The target is an SMI1/KNR4 family protein from Pirellulaceae.

Target sequence: MTLRDDEILEVFRELPGHRGSSAAELDATEKLLGIKFPVQYREFMELDSNRLCIAEIAAPLSHLAKLHVCATELLERDGFEFRLQADDVVFAWDEIYAFLFFKADGSNDPATWMFNYNDSESDGKPVVISESLTGYFTDRLRQYLNLSWH

Starting minibinder sequence: MRQTLREFKADMIDLALEAAGSDDPDAKLEEWEERVREYLAELIADGEIPPELADYRLDVMMLRLDDIIRR

The two are predicted to dock like this:
Amino acid sequence: MTLRDDEILEVFRELPGHRGSSAAELDATEKLLGIKFPVQYREFMELDSNRLCIAEIAAPLSHLAKLHVCATELLERDGFEFRLQADDVVFAWDEIYAFLFFKADGSNDPATWMFNYNDSESDGKPVVISESLTGYFTDRLRQYLNLSWH
Amino acid sequence: MRQTLREFKADMIDLALEAAGSDDPDAKLEEWEERVREYLAELIADGEIPPELADYRLDVMMLRLDDIIRR
């Protein structure tokens, strides 16, 4: 059975045992990073950041600053021309070869970007993998829910 | 050749599913944490992941195993 995007969000919202980030944790992270999170990022993380982290859809808030540093150093060390800006939020790291980011530019629901640093896959540029954070979260949650977890 | 990260994660998840409902989940989690740390150290030594990602990878894996074993 394949659920539509709006059905996926409804299923996710109705799951029991949500353990989300508090507004205070999100506010503190914004201050640490010097940015304002998009409304949609805050809403998903407040609803159930624990499950999103377990599913590897989003990194824990406590790691965001380090992920930005790690991605920045990787880009420089490996000689890529692309550079992260201070308003880029590296919010997930796909297995071994890619980090994911969005720009905290005042949009409520910005595009999601991927930078693949595997030489055979990369032309040295990030690519849009979703036109919105909501689309990204929905696509990844669909995969998580359809696999029945195990 | 060493297990891939994906294969290692699958094996650890299977162990947690088998142990679900354990009388002593903290003891299991401590044992598994040591195994995850050892595996990540091998990936770092082989240059597969940056050392800076080790804590991130460990925390995420342990969150998942904790969630499974306490069901």

All structures here are modeled, and every effect on binding is an estimate drawn from them, untested by experiment.

## Trial 1: Pro25Ala

Pro25Ala, in the binder's second helix, is predicted to be tolerated, with no real gain. Neither proline nor alanine makes a lasting contact with the target from here. Elsewhere, binder Ile49 meets target Ile96 and binder Arg57 forms a salt bridge with target Glu56, but without apparent benefit. The starting design remains the current lead.

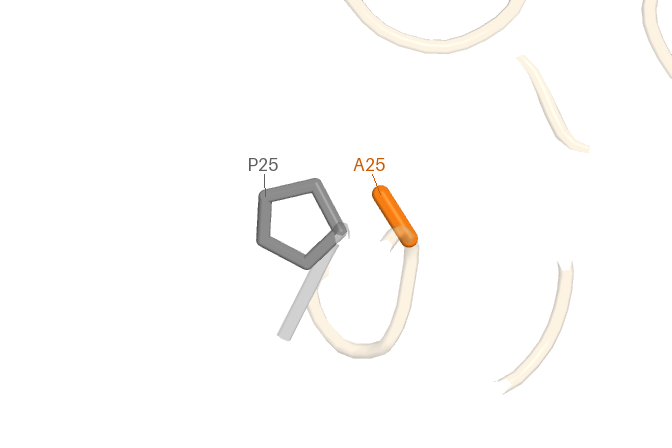
Pro25Ala, with the old side chain in gray and the new in orange; target residues, otherwise blue, are too distant to be drawn. Here and below, any dashes link polar atoms that lie close in one sampled model; the discussion ignores those that don't recur across predictions.

## Trial 2: Asp55Glu

In the binder's third helix, Asp55Glu is predicted to be advantageous. Aspartate only grazes target His63, whereas glutamate forms a salt bridge with Lys66 on a target helix. The extra methylene probably lets the same negative charge reach a positive partner.

The surroundings shift too. Binder Pro50 gains contact with target Leu74, and the Ile49 and Arg57 contacts of the first trial reappear, while binder Glu52 and Leu53 leave target Cys70 and binder Tyr56 leaves target Trp93. Glu55 is carried forward in the current lead.

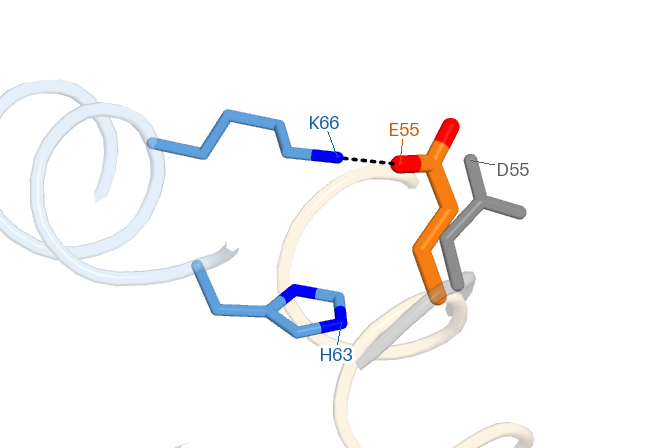
Asp55Glu with target His63 and Lys66.

## Trial 3: Val60Tyr

Val60Tyr is predicted to be severely damaging. The binder's valine, midway along the third helix, rests against target loop residues Glu56 and Pro60. With tyrosine, the binder cannot be placed reliably, so there are no new contacts to inspect. A plausible inference is that the ring is too large for a space that suits valine, which stays.

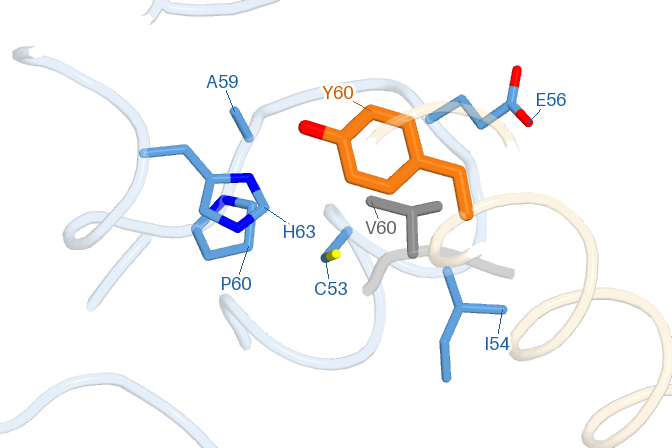
Val60Tyr amid target Cys53, Ile54, Glu56, Ala59, Pro60 and His63.

## Trial 4: Lys9Glu + Glu52Asp + Leu63Ile

Taken together, Lys9Glu + Glu52Asp + Leu63Ile are predicted to be tolerated, leaving the current lead unchanged. In the binder's first helix, Lys9 gives up a salt bridge with target Glu56, and its replacement puts a like charge there. Conversely, binder position 52 escapes the like charge of target Glu73 and touches target Lys66, while binder Ile63 settles against target Cys53 and Ile54. Binder Arg57 also loses its hold on target Glu95. Gains and losses may cancel, or each may simply be small.

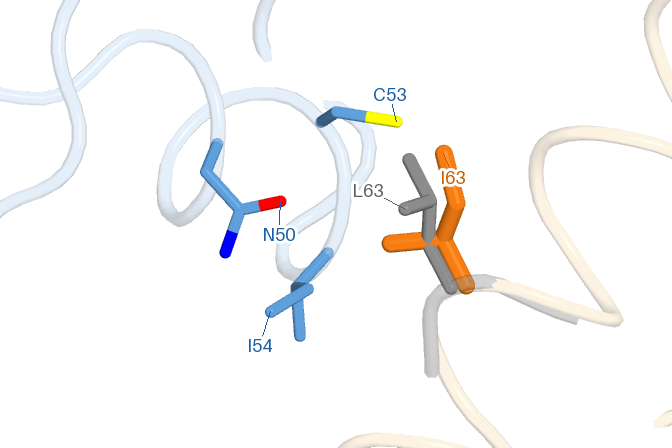
Leu63Ile beside target Asn50, Cys53 and Ile54.

## Trial 5: Glu52Leu

An advantageous effect is predicted for Glu52Leu. The binder's glutamate, near the start of the third helix, lies close to the similarly charged target Glu73. Leucine removes that pairing and leans on target Lys66 and Val69. It probably suits this patch because both valine and the hydrocarbon stem of lysine offer nonpolar surface. Binder Lys9 also gains a salt bridge with target Glu95. The current lead now carries Leu52 and Glu55.

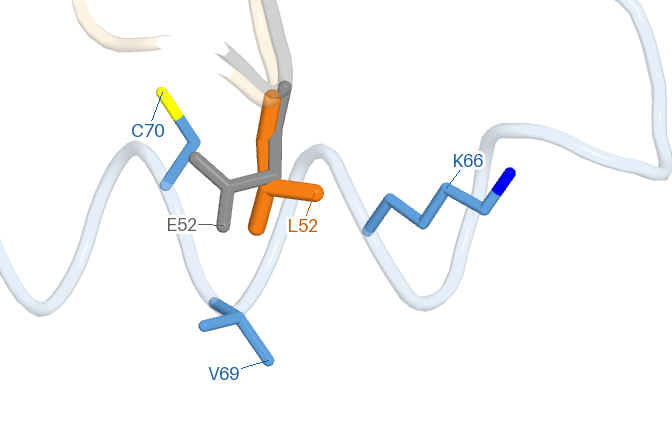
Glu52Leu with target Lys66, Val69 and Cys70.

## Trial 6: Tyr56Asn

Tyr56Asn is predicted to be strongly damaging and is not kept. The binder's tyrosine spreads across target Ala59, Pro60, His63 and Leu67. Asparagine still touches His63 and Leu67, even hydrogen bonding to the histidine, but no longer reaches Ala59 or Pro60. Binder Leu52 also parts from target Val69, and binder Arg57 from target Glu95. A new hydrogen bond seems a poor exchange for the broad surface of an aromatic ring.

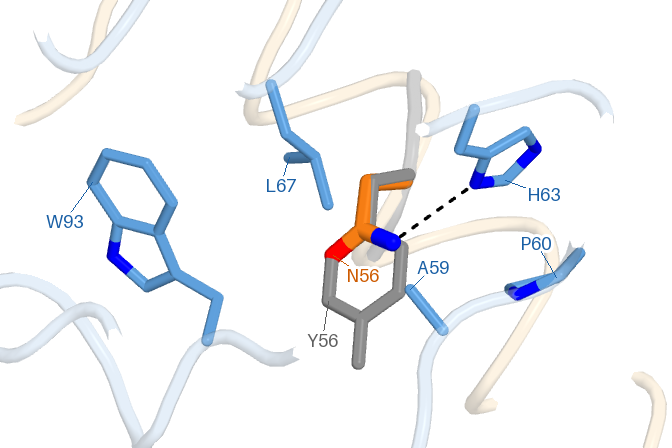
Tyr56Asn with target Ala59, Pro60, His63, Leu67 and Trp93.

## Trial 7: Lys9Ala + Asp67Glu + Arg71Tyr

The combination Lys9Ala + Asp67Glu + Arg71Tyr is predicted to be damaging, so the current lead stands. Alanine removes the salt bridges from binder Lys9 to target Glu56 and Glu95. Binder Glu67 keeps aspartate's contact with target Ile54 and adds a bridge to target Arg19, while binder position 71 has no stable partner either way. Binder Val60 loses target Pro60. The missing lysine may contribute, but it is not tested alone, and reversing its charge is tolerated within the fourth trial's combination.

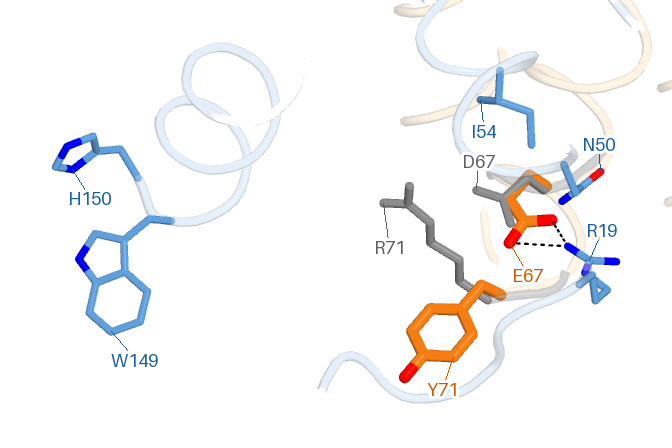
Asp67Glu + Arg71Tyr with target Arg19, Asn50, Ile54, Trp149 and His150.

## Trial 8: Leu63Lys + Arg64Phe + Asp67Asn

For Leu63Lys + Arg64Phe + Asp67Asn, the predicted effect is very damaging, and none is retained. The local contacts do not explain it: binder position 63 still only brushes target Asn50, Cys53 and Ile54, and binder positions 64 and 67 still lie against Ile54. Farther away, binder Lys9 loses its bridge to target Glu95 and binder Val60 slips off target Pro60, hinting that the binder sits differently.

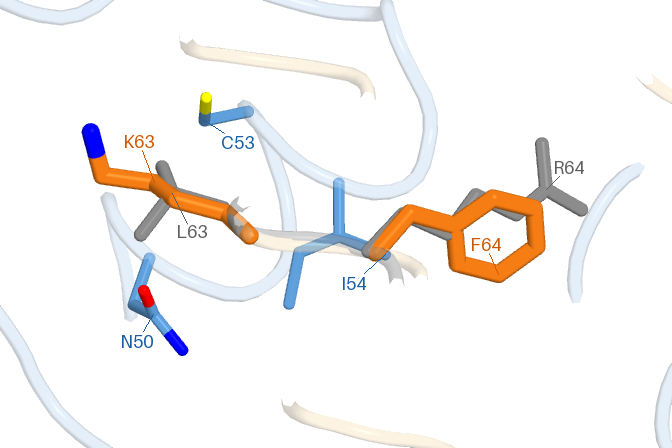
Leu63Lys + Arg64Phe near target Asn50, Cys53 and Ile54.

## Trial 9: Tyr56Arg

Tyr56Arg is predicted to be highly damaging. Where the binder's tyrosine covers target Ala59, Pro60, His63 and Leu67, arginine yields no dependable bound arrangement. A short polar side chain and a long charged one both fare badly here, suggesting that this largely nonpolar patch prefers a flat, uncharged ring. The current lead keeps Tyr56.

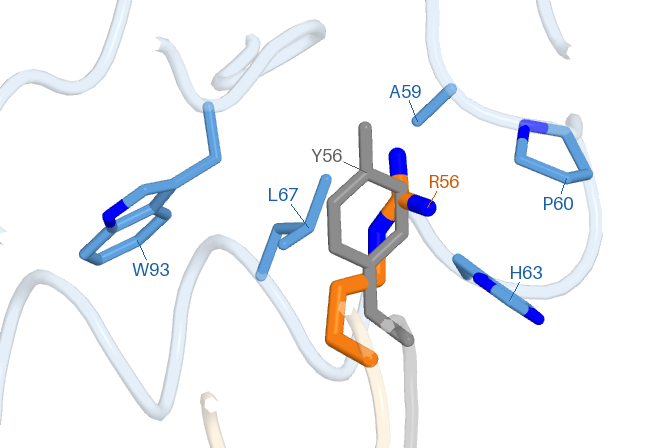
Tyr56Arg with target Ala59, Pro60, His63, Leu67 and Trp93.

## Trial 10: Arg71Asn

At the binder's C terminus, Arg71Asn is predicted to be tolerated but brings no advantage. Neither side chain engages the target consistently, which probably explains the indifference. A new contact between binder Leu53 and target Ile96 makes no evident difference, and Arg71 stays.

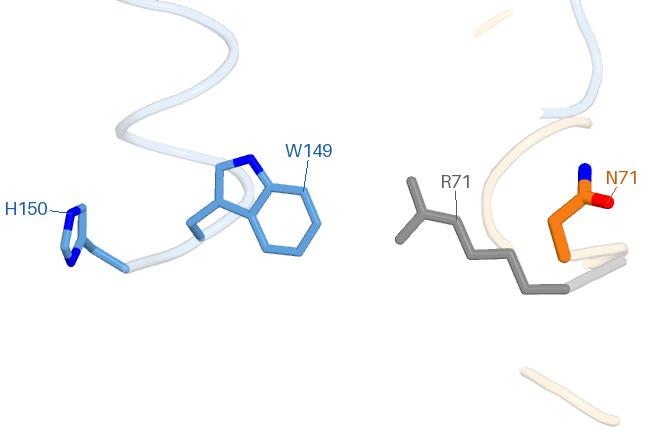
Arg71Asn near target Trp149 and His150.

## Trial 11: Leu63Met

The prediction for Leu63Met is neutral. The binder's leucine skims target Asn50, Cys53 and Ile54, while the longer, more flexible methionine fits against Asn50 and Cys53. Closer contact here is apparently not enough on its own, and the current lead is unchanged.

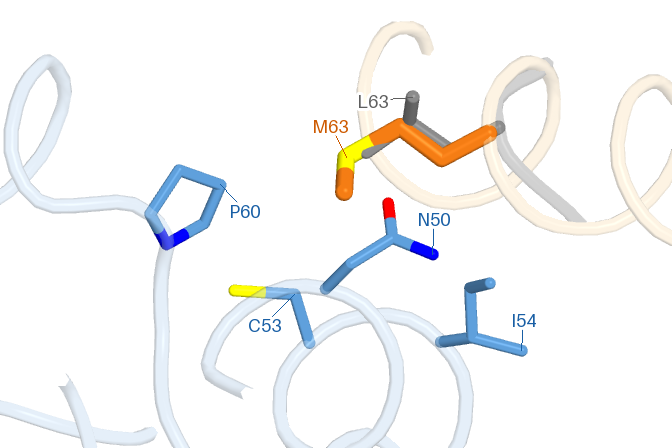
Leu63Met with target Asn50, Cys53, Ile54 and Pro60.

## Trial 12: Leu53Ala + Leu63Ile + Arg64Tyr

Leu53Ala + Leu63Ile + Arg64Tyr is predicted to be severely damaging and is set aside. In the current lead, binder Leu53 rests on Trp93 in a target strand, binder Arg64 lies against target Ile54, and binder Leu63 makes only glancing contact. The variant has no trustworthy placement. Losing leucine's cover of the tryptophan could be responsible, as could a rigid ring at position 64. Ile63 is less suspect, being tolerated in the fourth trial, but the effects cannot be separated.

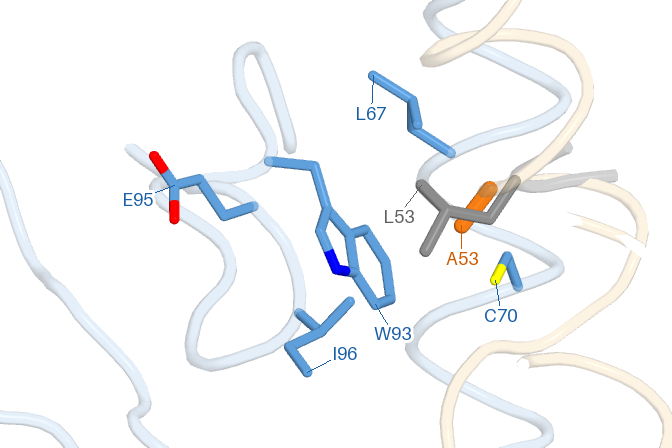
Leu53Ala with target Leu67, Cys70, Trp93, Glu95 and Ile96.

## Trial 13: Leu52Met + Arg57Gln + Asp59Asn

A strongly damaging effect is predicted for Leu52Met + Arg57Gln + Asp59Asn. Binder Arg57 forms a salt bridge with target Glu56 and hydrogen bonds to the backbone of target Trp93 and Glu95; the shorter, neutral glutamine scarcely reaches Glu95. Binder Met52 keeps leucine's contacts and adds target Cys70, and binder Asn59 preserves aspartate's hydrogen bond to target His63, though it fits less closely.

The links from binder Lys9 to target Glu95 and from binder Val60 to target Pro60 also disappear. Loss of the arginine network is the likeliest cause, although it is not isolated. The current lead stands.

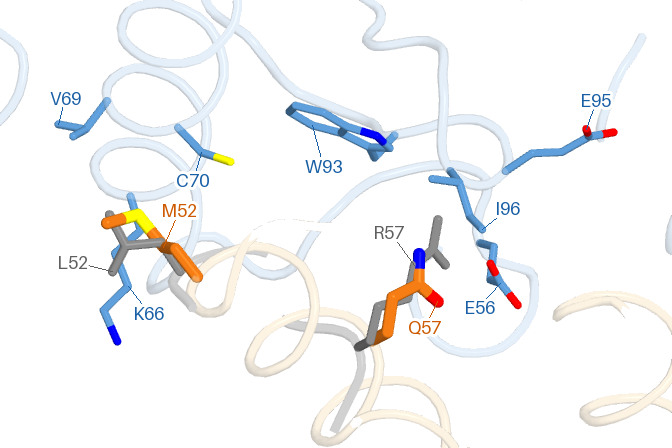
Leu52Met + Arg57Gln with target Glu56, Lys66, Val69, Cys70, Trp93 and Glu95.

## Trial 14: Asp67Phe

Asp67Phe is predicted to be tolerated, about level with the current lead, and is not adopted. Near the end of the binder's third helix, phenylalanine keeps aspartate's contact with target Ile54 and also reaches target Trp149. There seems to be room for a ring, though adding it brings no clear reward.

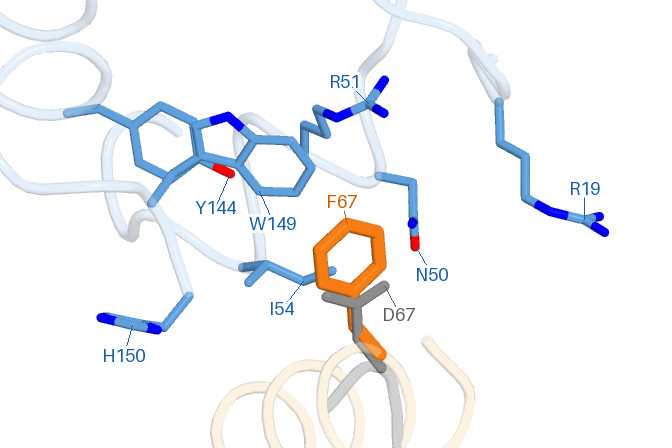
Asp67Phe with target residues including Arg51, Ile54, Trp149 and His150.

## Trial 15: Leu5Val + Glu55Asp + Tyr56Pro

Jointly, Leu5Val + Glu55Asp + Tyr56Pro are predicted to be very damaging, and all are dropped. Binder Val5 keeps leucine's contact with target Glu95 and adds target Ile96. Binder Asp55 gives up the salt bridge to target Lys66, and binder Pro56 touches target His63, Lys66 and Leu67 but misses Ala59 and Pro60. Proline also lacks the backbone amide hydrogen used in helical bonding, so it may distort the third helix. That would fit the loss of contacts from binder Pro50 and Leu52, though no single replacement can be blamed.

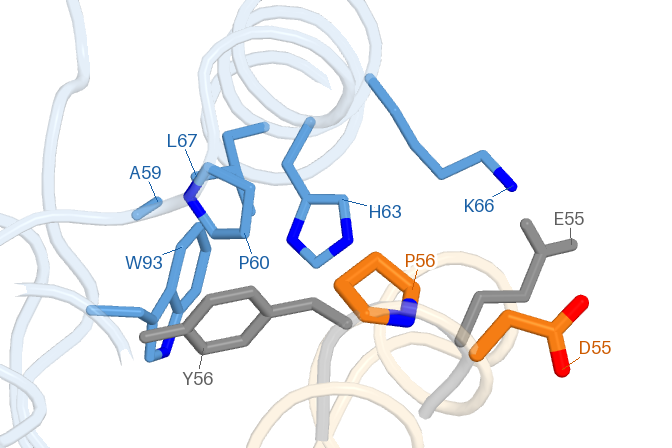
Glu55Asp + Tyr56Pro with target Ala59, Pro60, His63, Lys66, Leu67 and Trp93.

## Trial 16: Leu63Met + Arg64Lys + Asp67Phe

Leu63Met + Arg64Lys + Asp67Phe is predicted to be advantageous, and all three enter the current lead. Binder Met63 settles on target Cys53, which leucine only brushes. Binder Lys64 retains arginine's contact with target Ile54, and adds a hydrogen bond to its backbone, a salt bridge to target Glu56 and contact with target Trp149. Binder Phe67 extends beyond Ile54 to target Arg51, Trp149 and His150. Binder Ile13 and Ile68 close around Trp149 as well.

Met63 and Phe67 are each neutral alone, so the gain may come from Lys64 or from cooperation among the replacements; lysine is never tried by itself.

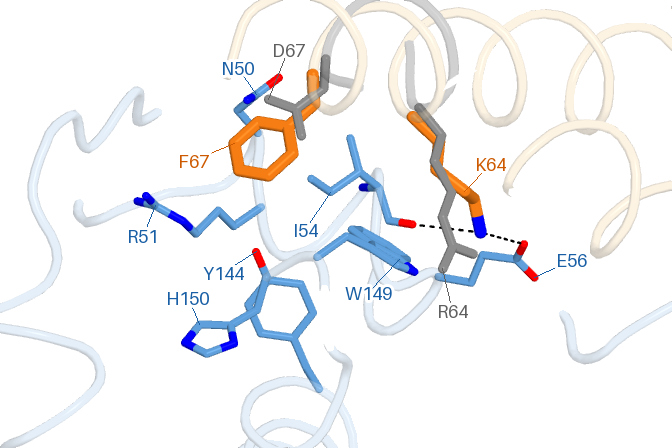
Arg64Lys + Asp67Phe with target residues including Arg51, Ile54, Glu56, Trp149 and His150.

## The final design

The best design carries Glu52Leu + Asp55Glu + Leu63Met + Arg64Lys + Asp67Phe and is predicted to be far better than the start.

Final sequence: MRQTLREFKADMIDLALEAAGSDDPDAKLEEWEERVREYLAELIADGEIPPLLAEYRLDVMMMKLDFIIRR

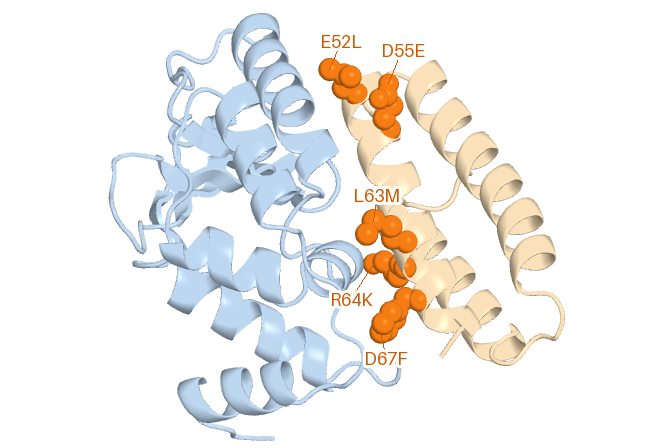
The final complex, with the target pale blue, the binder pale orange and the side chains that differ from the start as orange spheres.

## What this target wants

The predictions favor an interface carried by the binder's third helix. Single replacements give the clearest evidence: aromatic Tyr56 over target Ala59, Pro60, His63 and Leu67; compact Val60 against target Glu56 and Pro60; nonpolar Leu52 by target Val69; and Glu55, an acid long enough to reach target Lys66.

Combined replacements suggest, less firmly, a hydrophobic binder Leu53 on target Trp93, a positive binder Arg57 linking target Glu56 to the target backbone, and binder Met63, Lys64 and Phe67 together around target Cys53, Ile54 and Trp149. Binder positions 25 and 71 appear permissive.

The models disfavor a bulky ring at binder position 60, a small polar or charged residue at 56, and glutamate at 52 near target Glu73. Proline at binder position 56 and aromatic residues at 64 also warrant caution, as they appear only in combinations predicted to be very damaging.